Substitutions in a minibinder against a YCII-related protein

The target was a YCII-related domain-containing protein from Bacillales, and the sequence used may be just one domain of it. The site was a mostly helical surface mixing polar side chains with exposed hydrophobic ones.

Target sequence: METREFLYQIKPIRSDFMENQSQEEKNALEAHFFYLQNLLQEDKLVLAGPCLDASFGVVILQNVDNEEANRIMVNDPAIVNEIMTGELFPFRISLLKK

Starting binder, 94 residues: SGEELRRRYDEVFERIRRAESEEELRELRREARELLRRLRSEAVERALREAGGDEELAAERVVELAAEYGLPKEQYRGLARRARERIRAARAAQ

Predicted starting complex, target first:
């Protein structure tokens, strides 16, 4: 199966997410970070990070096909625990600093 | 049942693999998320029924069920916490 890059964008459900996180939200973010670290170890993550104004975060995947990319986003603890929503896009890394 | 929900969940990803349009993908993703929600809920509800009000037993049982249902292990601690919280909430309501 042919692999490629994907981007998924995640957004907080609440506009004051960074200021007033519940313990449940903090726990979900911890699980989310661990999840991304595992993807990095599996060579499936290129980069991930939030916008500093908390408007959205970005996850760029590699070495996955369409089915796996969708499975990865659907199982992300931030999305599973409903503290964020996500959108997934086929992506091409045209330029990347070595 | 959890096994049936897992089978349906895996079938959605087979359909995602063959999908030909963004509209179809969007609908299939929605279906996958709903089935996953139901699968996680089934694990918690079954653990609560079997634990008889015992927080630690419920937490242990939901992790066992999550593993049987093939859920990623990154979700286990959250499910265990949810099972404990459900029992605590039920006690507070009584």

Nothing here was measured in the lab: the structures and the effects on binding were all computed. Each candidate carried one substitution and was compared with the template, meaning the best design up to that point.

The first candidate changed Ile16 to His in the binder's first helix. Ile16 lay against target Asn70 and had a backbone hydrogen bond with target Asn66. Carrying His, the binder was predicted to bind far worse than the template. No reliable pose emerged, but a flat, polar ring probably fitted poorly where a branched aliphatic group had been.

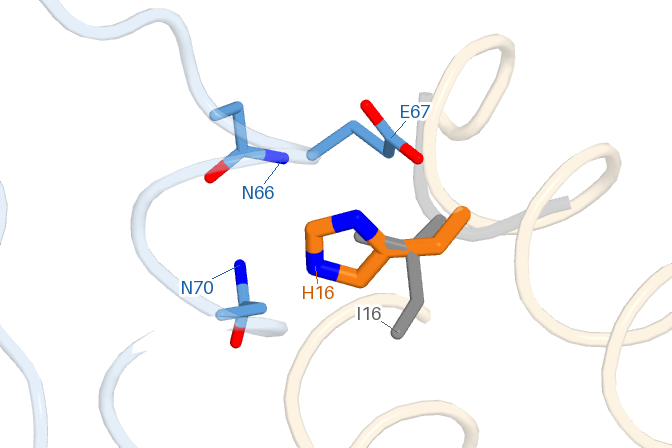
Ile16 to His, overlaid on the earlier pose near target Asn66, Glu67 and Asn70, with the old side chain gray, the new one orange and target residues blue. Only one of the repeated predictions is pictured each time, with dashes for its possible hydrogen bonds; the text counts only contacts that most of the models share.

Next came Phe13 to Met, on the same helix. The Phe ring nestled among target Glu67, Asn70, Arg71 and Val74. The predicted outcome against the template was a large loss. The complex could not be modelled with confidence, and a flexible chain may have been a poor replacement for a broad, rigid ring.

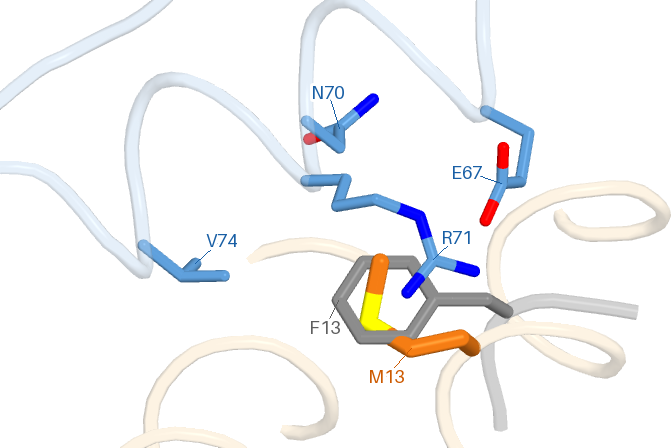
Phe13 to Met among target Glu67, Asn70, Arg71 and Val74.

In the binder's fourth helix, Gln75 was changed to Glu. The Gln hydrogen-bonded to the target's Asn75 and rested on target Val80. The computed effect on binding was negative, and the pose was uncertain. Glu has nearly the shape of Gln, but it cannot donate a hydrogen bond and would put a charge beside a valine, either of which could have mattered.

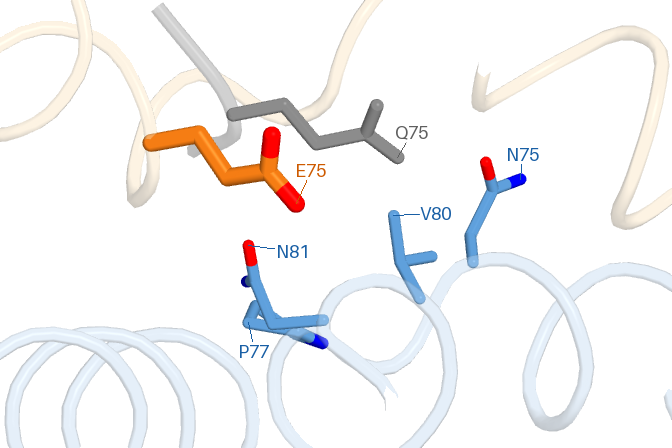
Gln75 to Glu near target Asn75, Pro77, Val80 and Asn81.

Tyr9 to Met altered a first-helix residue that also hydrogen-bonded to target Asn75. This binder was expected to bind much more weakly than the template. It had no dependable pose, though losing both the hydroxyl and the aromatic ring was a plausible cause.

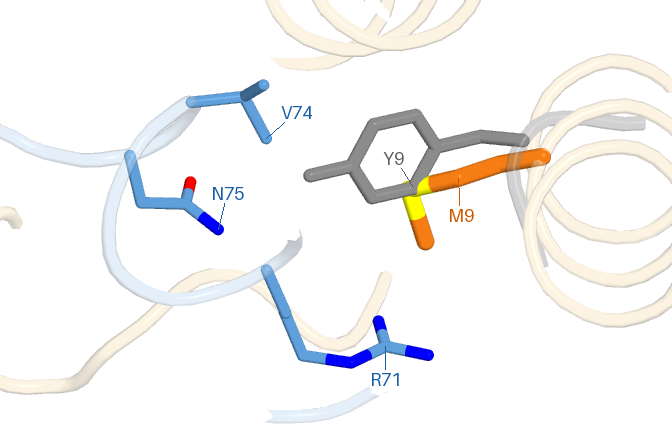
Tyr9 to Met beside target Arg71, Val74 and Asn75.

Glu85 to Arg reversed a charge in the binder's fourth helix, at a position with no consistent target contact. The predicted result, relative to the template, was a gain. Arg85 formed a salt bridge with target Glu24, so the substitution probably replaced a mild repulsion with an attraction. This candidate became the template.

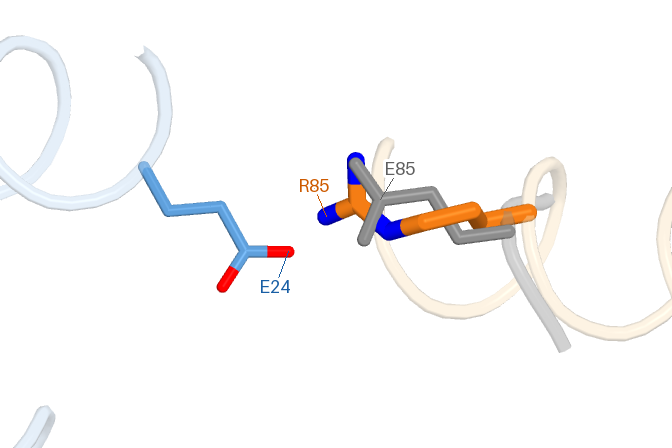
Glu85 to Arg with target Glu24.

Glu22 to Trp was made in the binder's second helix, where the Glu only grazed target Leu88. The modelled effect on binding was negative. Trp did find new contacts, against target Met1 and Pro90, so the contacts alone did not explain the loss.

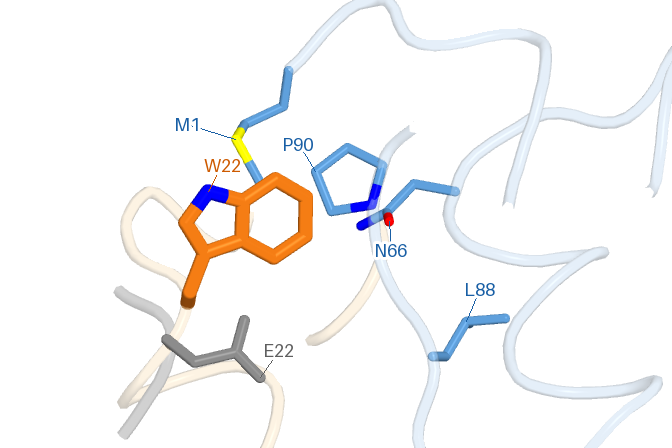
Glu22 to Trp near target Met1, Leu88 and Pro90.

Ile16 to Glu returned to the binder position beside target Asn66 and Asn70. With Glu there, predicted binding was far worse than the template's, and no trustworthy pose was found. An acid near target Glu67 may have been repelled, but since His had also done badly, the simpler inference was that the position needed a nonpolar side chain.

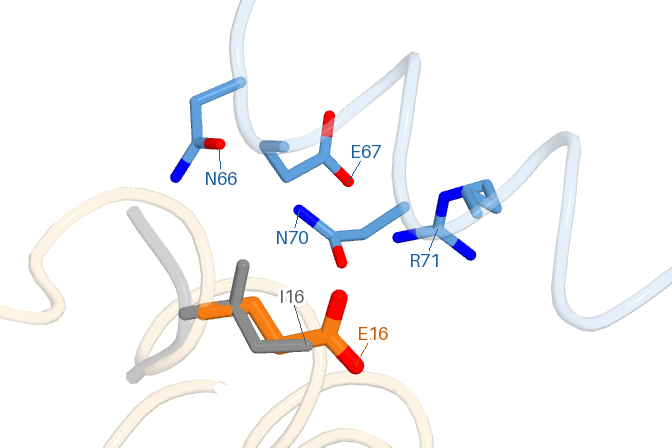
Ile16 to Glu, overlaid on the earlier pose near target Asn66, Glu67, Asn70 and Arg71.

The neighboring binder residue was then changed, Arg17 to Thr. In the template, the Arg just brushed target Met1, Asp65 and Glu67. The computed outcome was a large loss, with the binder's placement left uncertain. Such light contacts hardly accounted for that, but the Arg may have supplied useful positive charge near the acids, and Thr is also less suited to a helix.

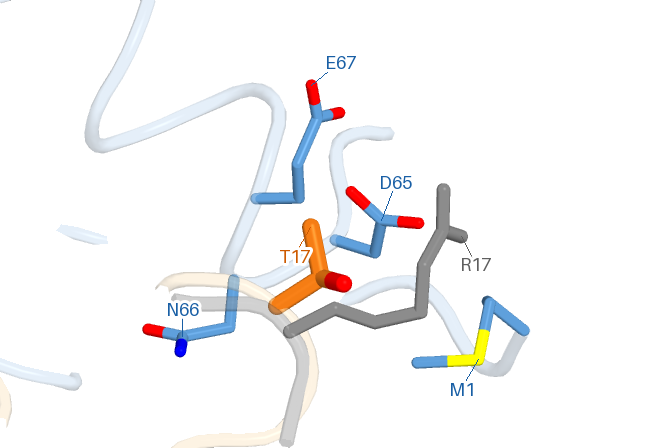
Arg17 to Thr, overlaid on the earlier pose near target Met1, Asp65 and Glu67.

Leu36 to Phe enlarged a second-helix side chain that sat against target Val74 and Asn75. The predicted effect was strongly negative, and no convincing complex was obtained. Both residues are hydrophobic, so the likely trouble was fitting a larger, stiffer group into the space Leu had filled.

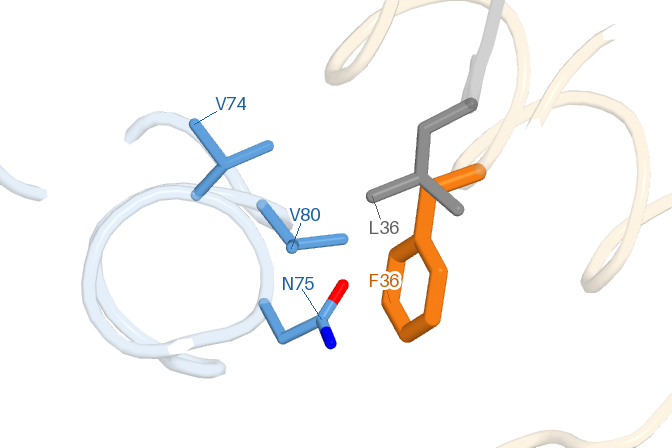
Leu36 to Phe beside target Val74, Asn75 and Val80.

Arg29 to Asn, also in the second helix, replaced a residue that both leaned on target Asn70 and hydrogen-bonded to it. Carrying Asn, the binder was predicted to fall well short of the template. Its pose was unresolved. Asn can make hydrogen bonds too, but it was probably too short to reach the same partner.

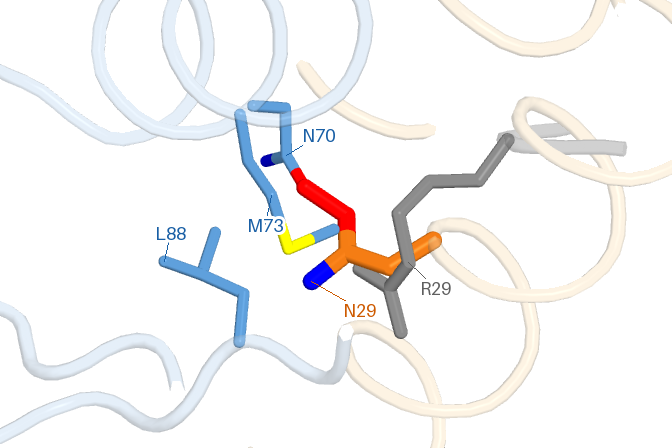
Arg29 to Asn near target Asn70, Met73 and Leu88.

Phe13 to Leu revisited the binder's contact with target Glu67, Asn70, Arg71 and Val74. Against the template, the modelled outcome was a heavy loss, without a reliable pose. Taken with Met, this suggested that hydrophobicity was not enough and that the ring's size and flat shape mattered.

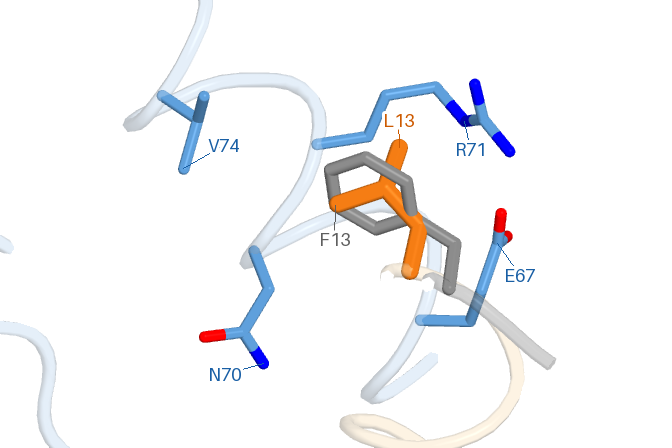
Phe13 to Leu, overlaid on the earlier pose among target Glu67, Asn70, Arg71 and Val74.

Another candidate changed the binder's Gln75 to His. In the template, the Gln hydrogen-bonded to both the backbone and the side chain of target Asn75, and touched target Val80. The predicted effect on binding was strongly positive. His kept the backbone bond and the Val80 contact, and packed against Asn75 in place of the side-chain bond. Elsewhere, binder Glu74 lost a hydrogen bond to target Asn38, so the gain came despite weaker hydrogen bonding on paper. A ring that could pack closely and still donate a hydrogen bond, as Glu could not, probably suited this spot. This became the template, with Arg85 retained.

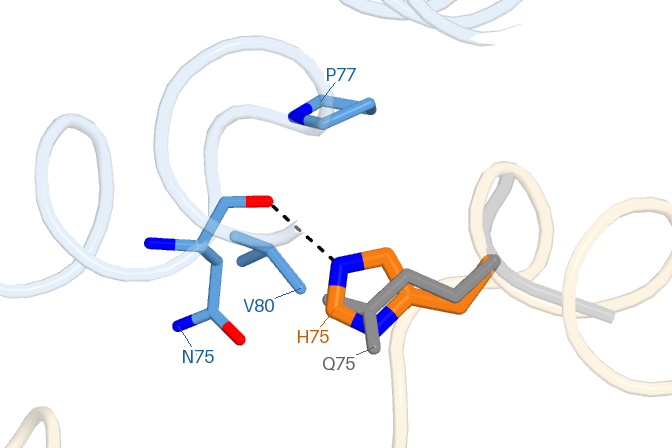
Gln75 to His beside target Asn75, Pro77 and Val80.

Arg40 to Tyr changed a second-helix residue resting on target Val80. This binder was computed to bind far worse than the template. Tyr still touched Val80, the bond from binder Glu74 to target Asn38 returned, and binder His75 picked up target Pro77. However, His75 no longer packed against target Asn75, and binder Ile16 lost its backbone bond with target Asn66. The rigid ring may have nudged the whole binder out of its preferred seating.

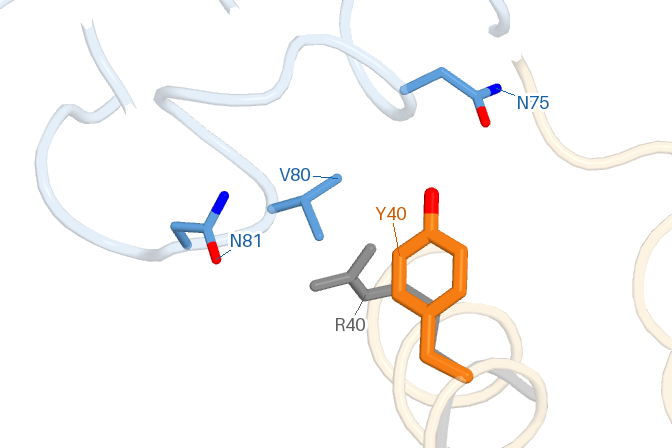
Arg40 to Tyr near target Asn75, Val80 and Asn81.

Tyr9 to Trp put a larger ring at the binder position that hydrogen-bonded to target Asn75. The predicted outcome against the template was a loss. Trp lay against Asn75 without the hydrogen bond, and binder Leu36 lost its own contact with that residue. Since Met had suffered more, an aromatic ring seemed to do part of the job, with the Tyr hydroxyl likely completing it.

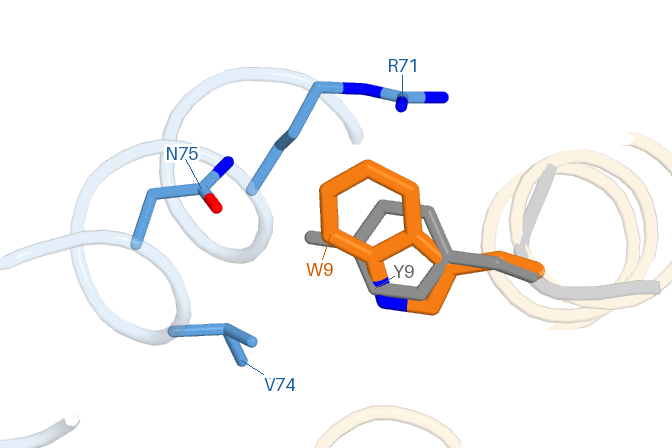
Tyr9 to Trp beside target Arg71, Val74 and Asn75.

Glu74 to Leu was made in the binder's fourth helix, where the Glu lay across target Phe34 and Tyr35. The computed effect was sharply negative. Leu kept only Tyr35. Binder Pro72 and His75 both stopped packing on target Asn75, and His75 traded its bond to that residue's backbone for one to the side chain. Aromatic neighbors might seem to invite Leu, but the branched chain apparently disturbed the adjoining contacts.

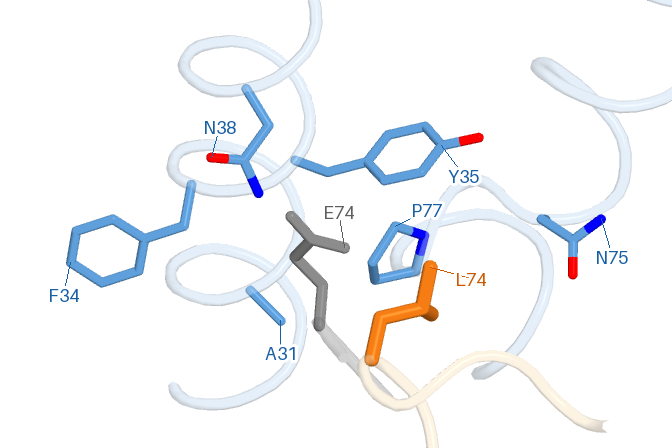
Glu74 to Leu near target Phe34, Tyr35, Asn38 and Asn75.

Glu74 to Lys placed the opposite charge at that binder position, facing target Phe34 and Tyr35. With Lys, the binder was expected to bind much worse than the template, and it could not be placed with confidence. As neither a hydrophobic nor a basic residue had served, the carboxylate or the particular shape of Glu was probably important.

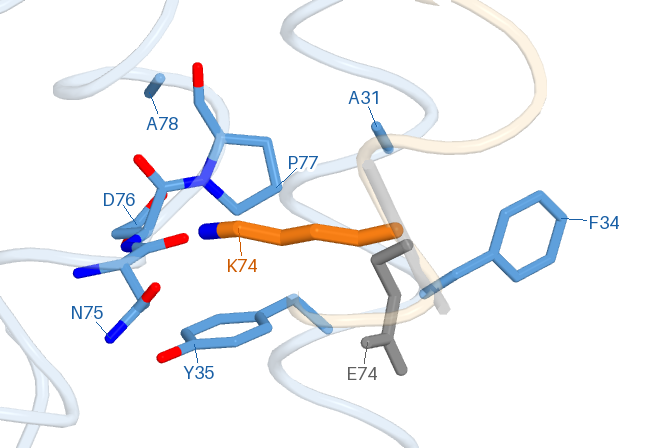
Glu74 to Lys, overlaid on the earlier pose near target Phe34, Tyr35 and Asn75.

Asp10 to Asn neutralized a first-helix residue that formed a salt bridge with target Arg71. The modelled outcome was a large loss relative to the template. The binder shifted, leaving Asn10 in glancing contact with target Asn38, and binder Arg6 was no longer near the like charge of Arg71. Because Asn is almost the same size as Asp, the salt bridge had likely helped hold the binder in register.

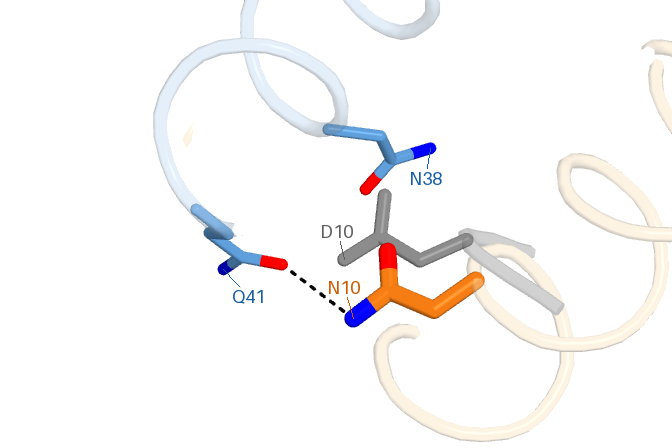
Asp10 to Asn, with the old binder overlaid on the new pose near target Asn38 and Gln41.

Phe13 to Glu put an acid where the binder's ring met target Glu67, Asn70, Arg71 and Val74. The predicted effect was strongly negative, and no credible pose resulted. Any attraction to Arg71 apparently failed to make up for the missing ring, in line with Met and Leu.

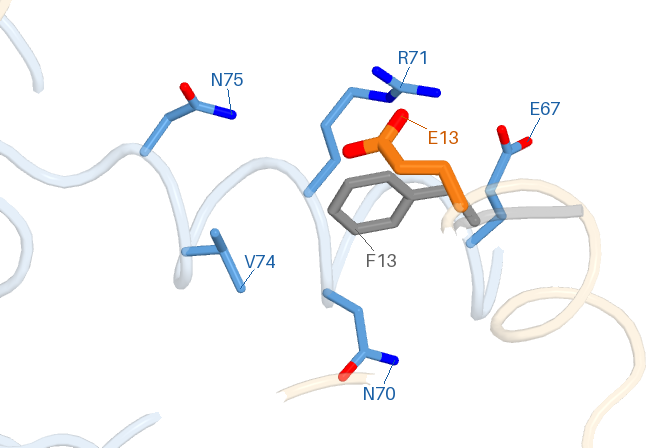
Phe13 to Glu, overlaid on the earlier pose among target Glu67, Asn70, Arg71 and Val74.

Leu65 to Ile was made in the binder's third helix, at a position without lasting target contact. Carrying Ile, the binder was predicted to bind about like the template. Ile stayed clear of the target too, which probably explained the indifference, and the template was kept.

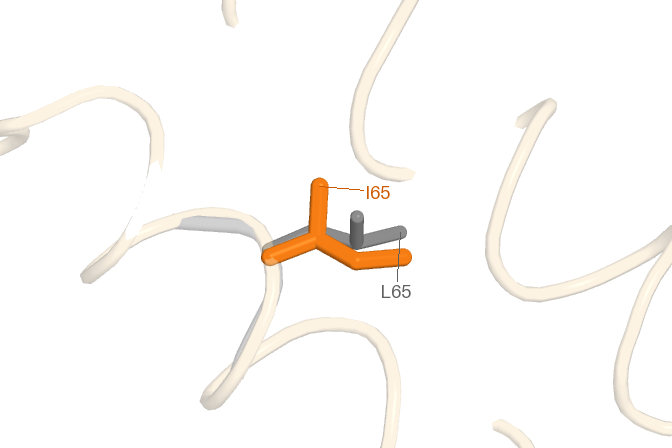
Leu65 to Ile, with no target residue close enough to be drawn.

The best design overall combined Glu85 to Arg with Gln75 to His. It was predicted to bind far better than the starting binder, with a confidently modelled interface. The salt bridge from Arg85 to target Glu24 was not among its final contacts, so that pairing remained tentative.

Final binder: SGEELRRRYDEVFERIRRAESEEELRELRREARELLRRLRSEAVERALREAGGDEELAAERVVELAAEYGLPKEHYRGLARRARRRIRAARAAQ

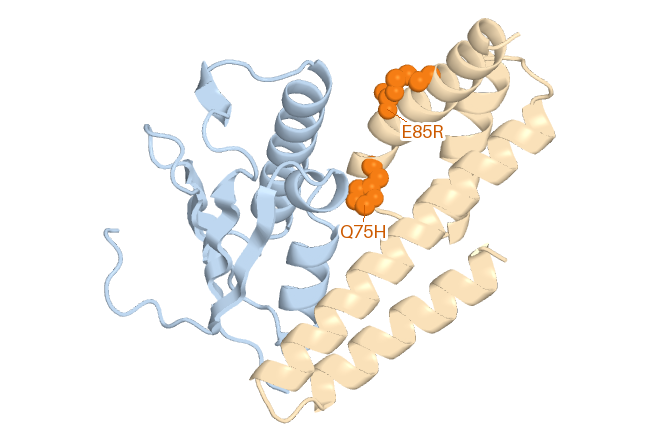
The final complex, with the target pale blue, the binder pale orange and the substituted side chains, His75 and Arg85, as orange spheres.

The predictions favored a binder that closely covered the target stretch from Asn66 to Val80. On the binder's first helix, that meant Phe13 against target Asn70, Arg71 and Val74, nonpolar Ile16 beside it, acidic Asp10 paired with target Arg71, and Arg17 near target Glu67. Target Asn75 was best served by a hydrogen bond from binder Tyr9, packing from Leu36 and Pro72, and a ring able to donate a hydrogen bond at binder position 75. The models also preferred long arginines at binder positions 29 and 40, Glu74 against target Phe34 and Tyr35, and positive charge at binder position 85. They disfavored replacing the Phe13 ring with a nonaromatic chain, putting polar groups at binder position 16 or an acid at 75, removing the acids at 10 and 74, and adding aromatic bulk at 9, 22, 36 or 40.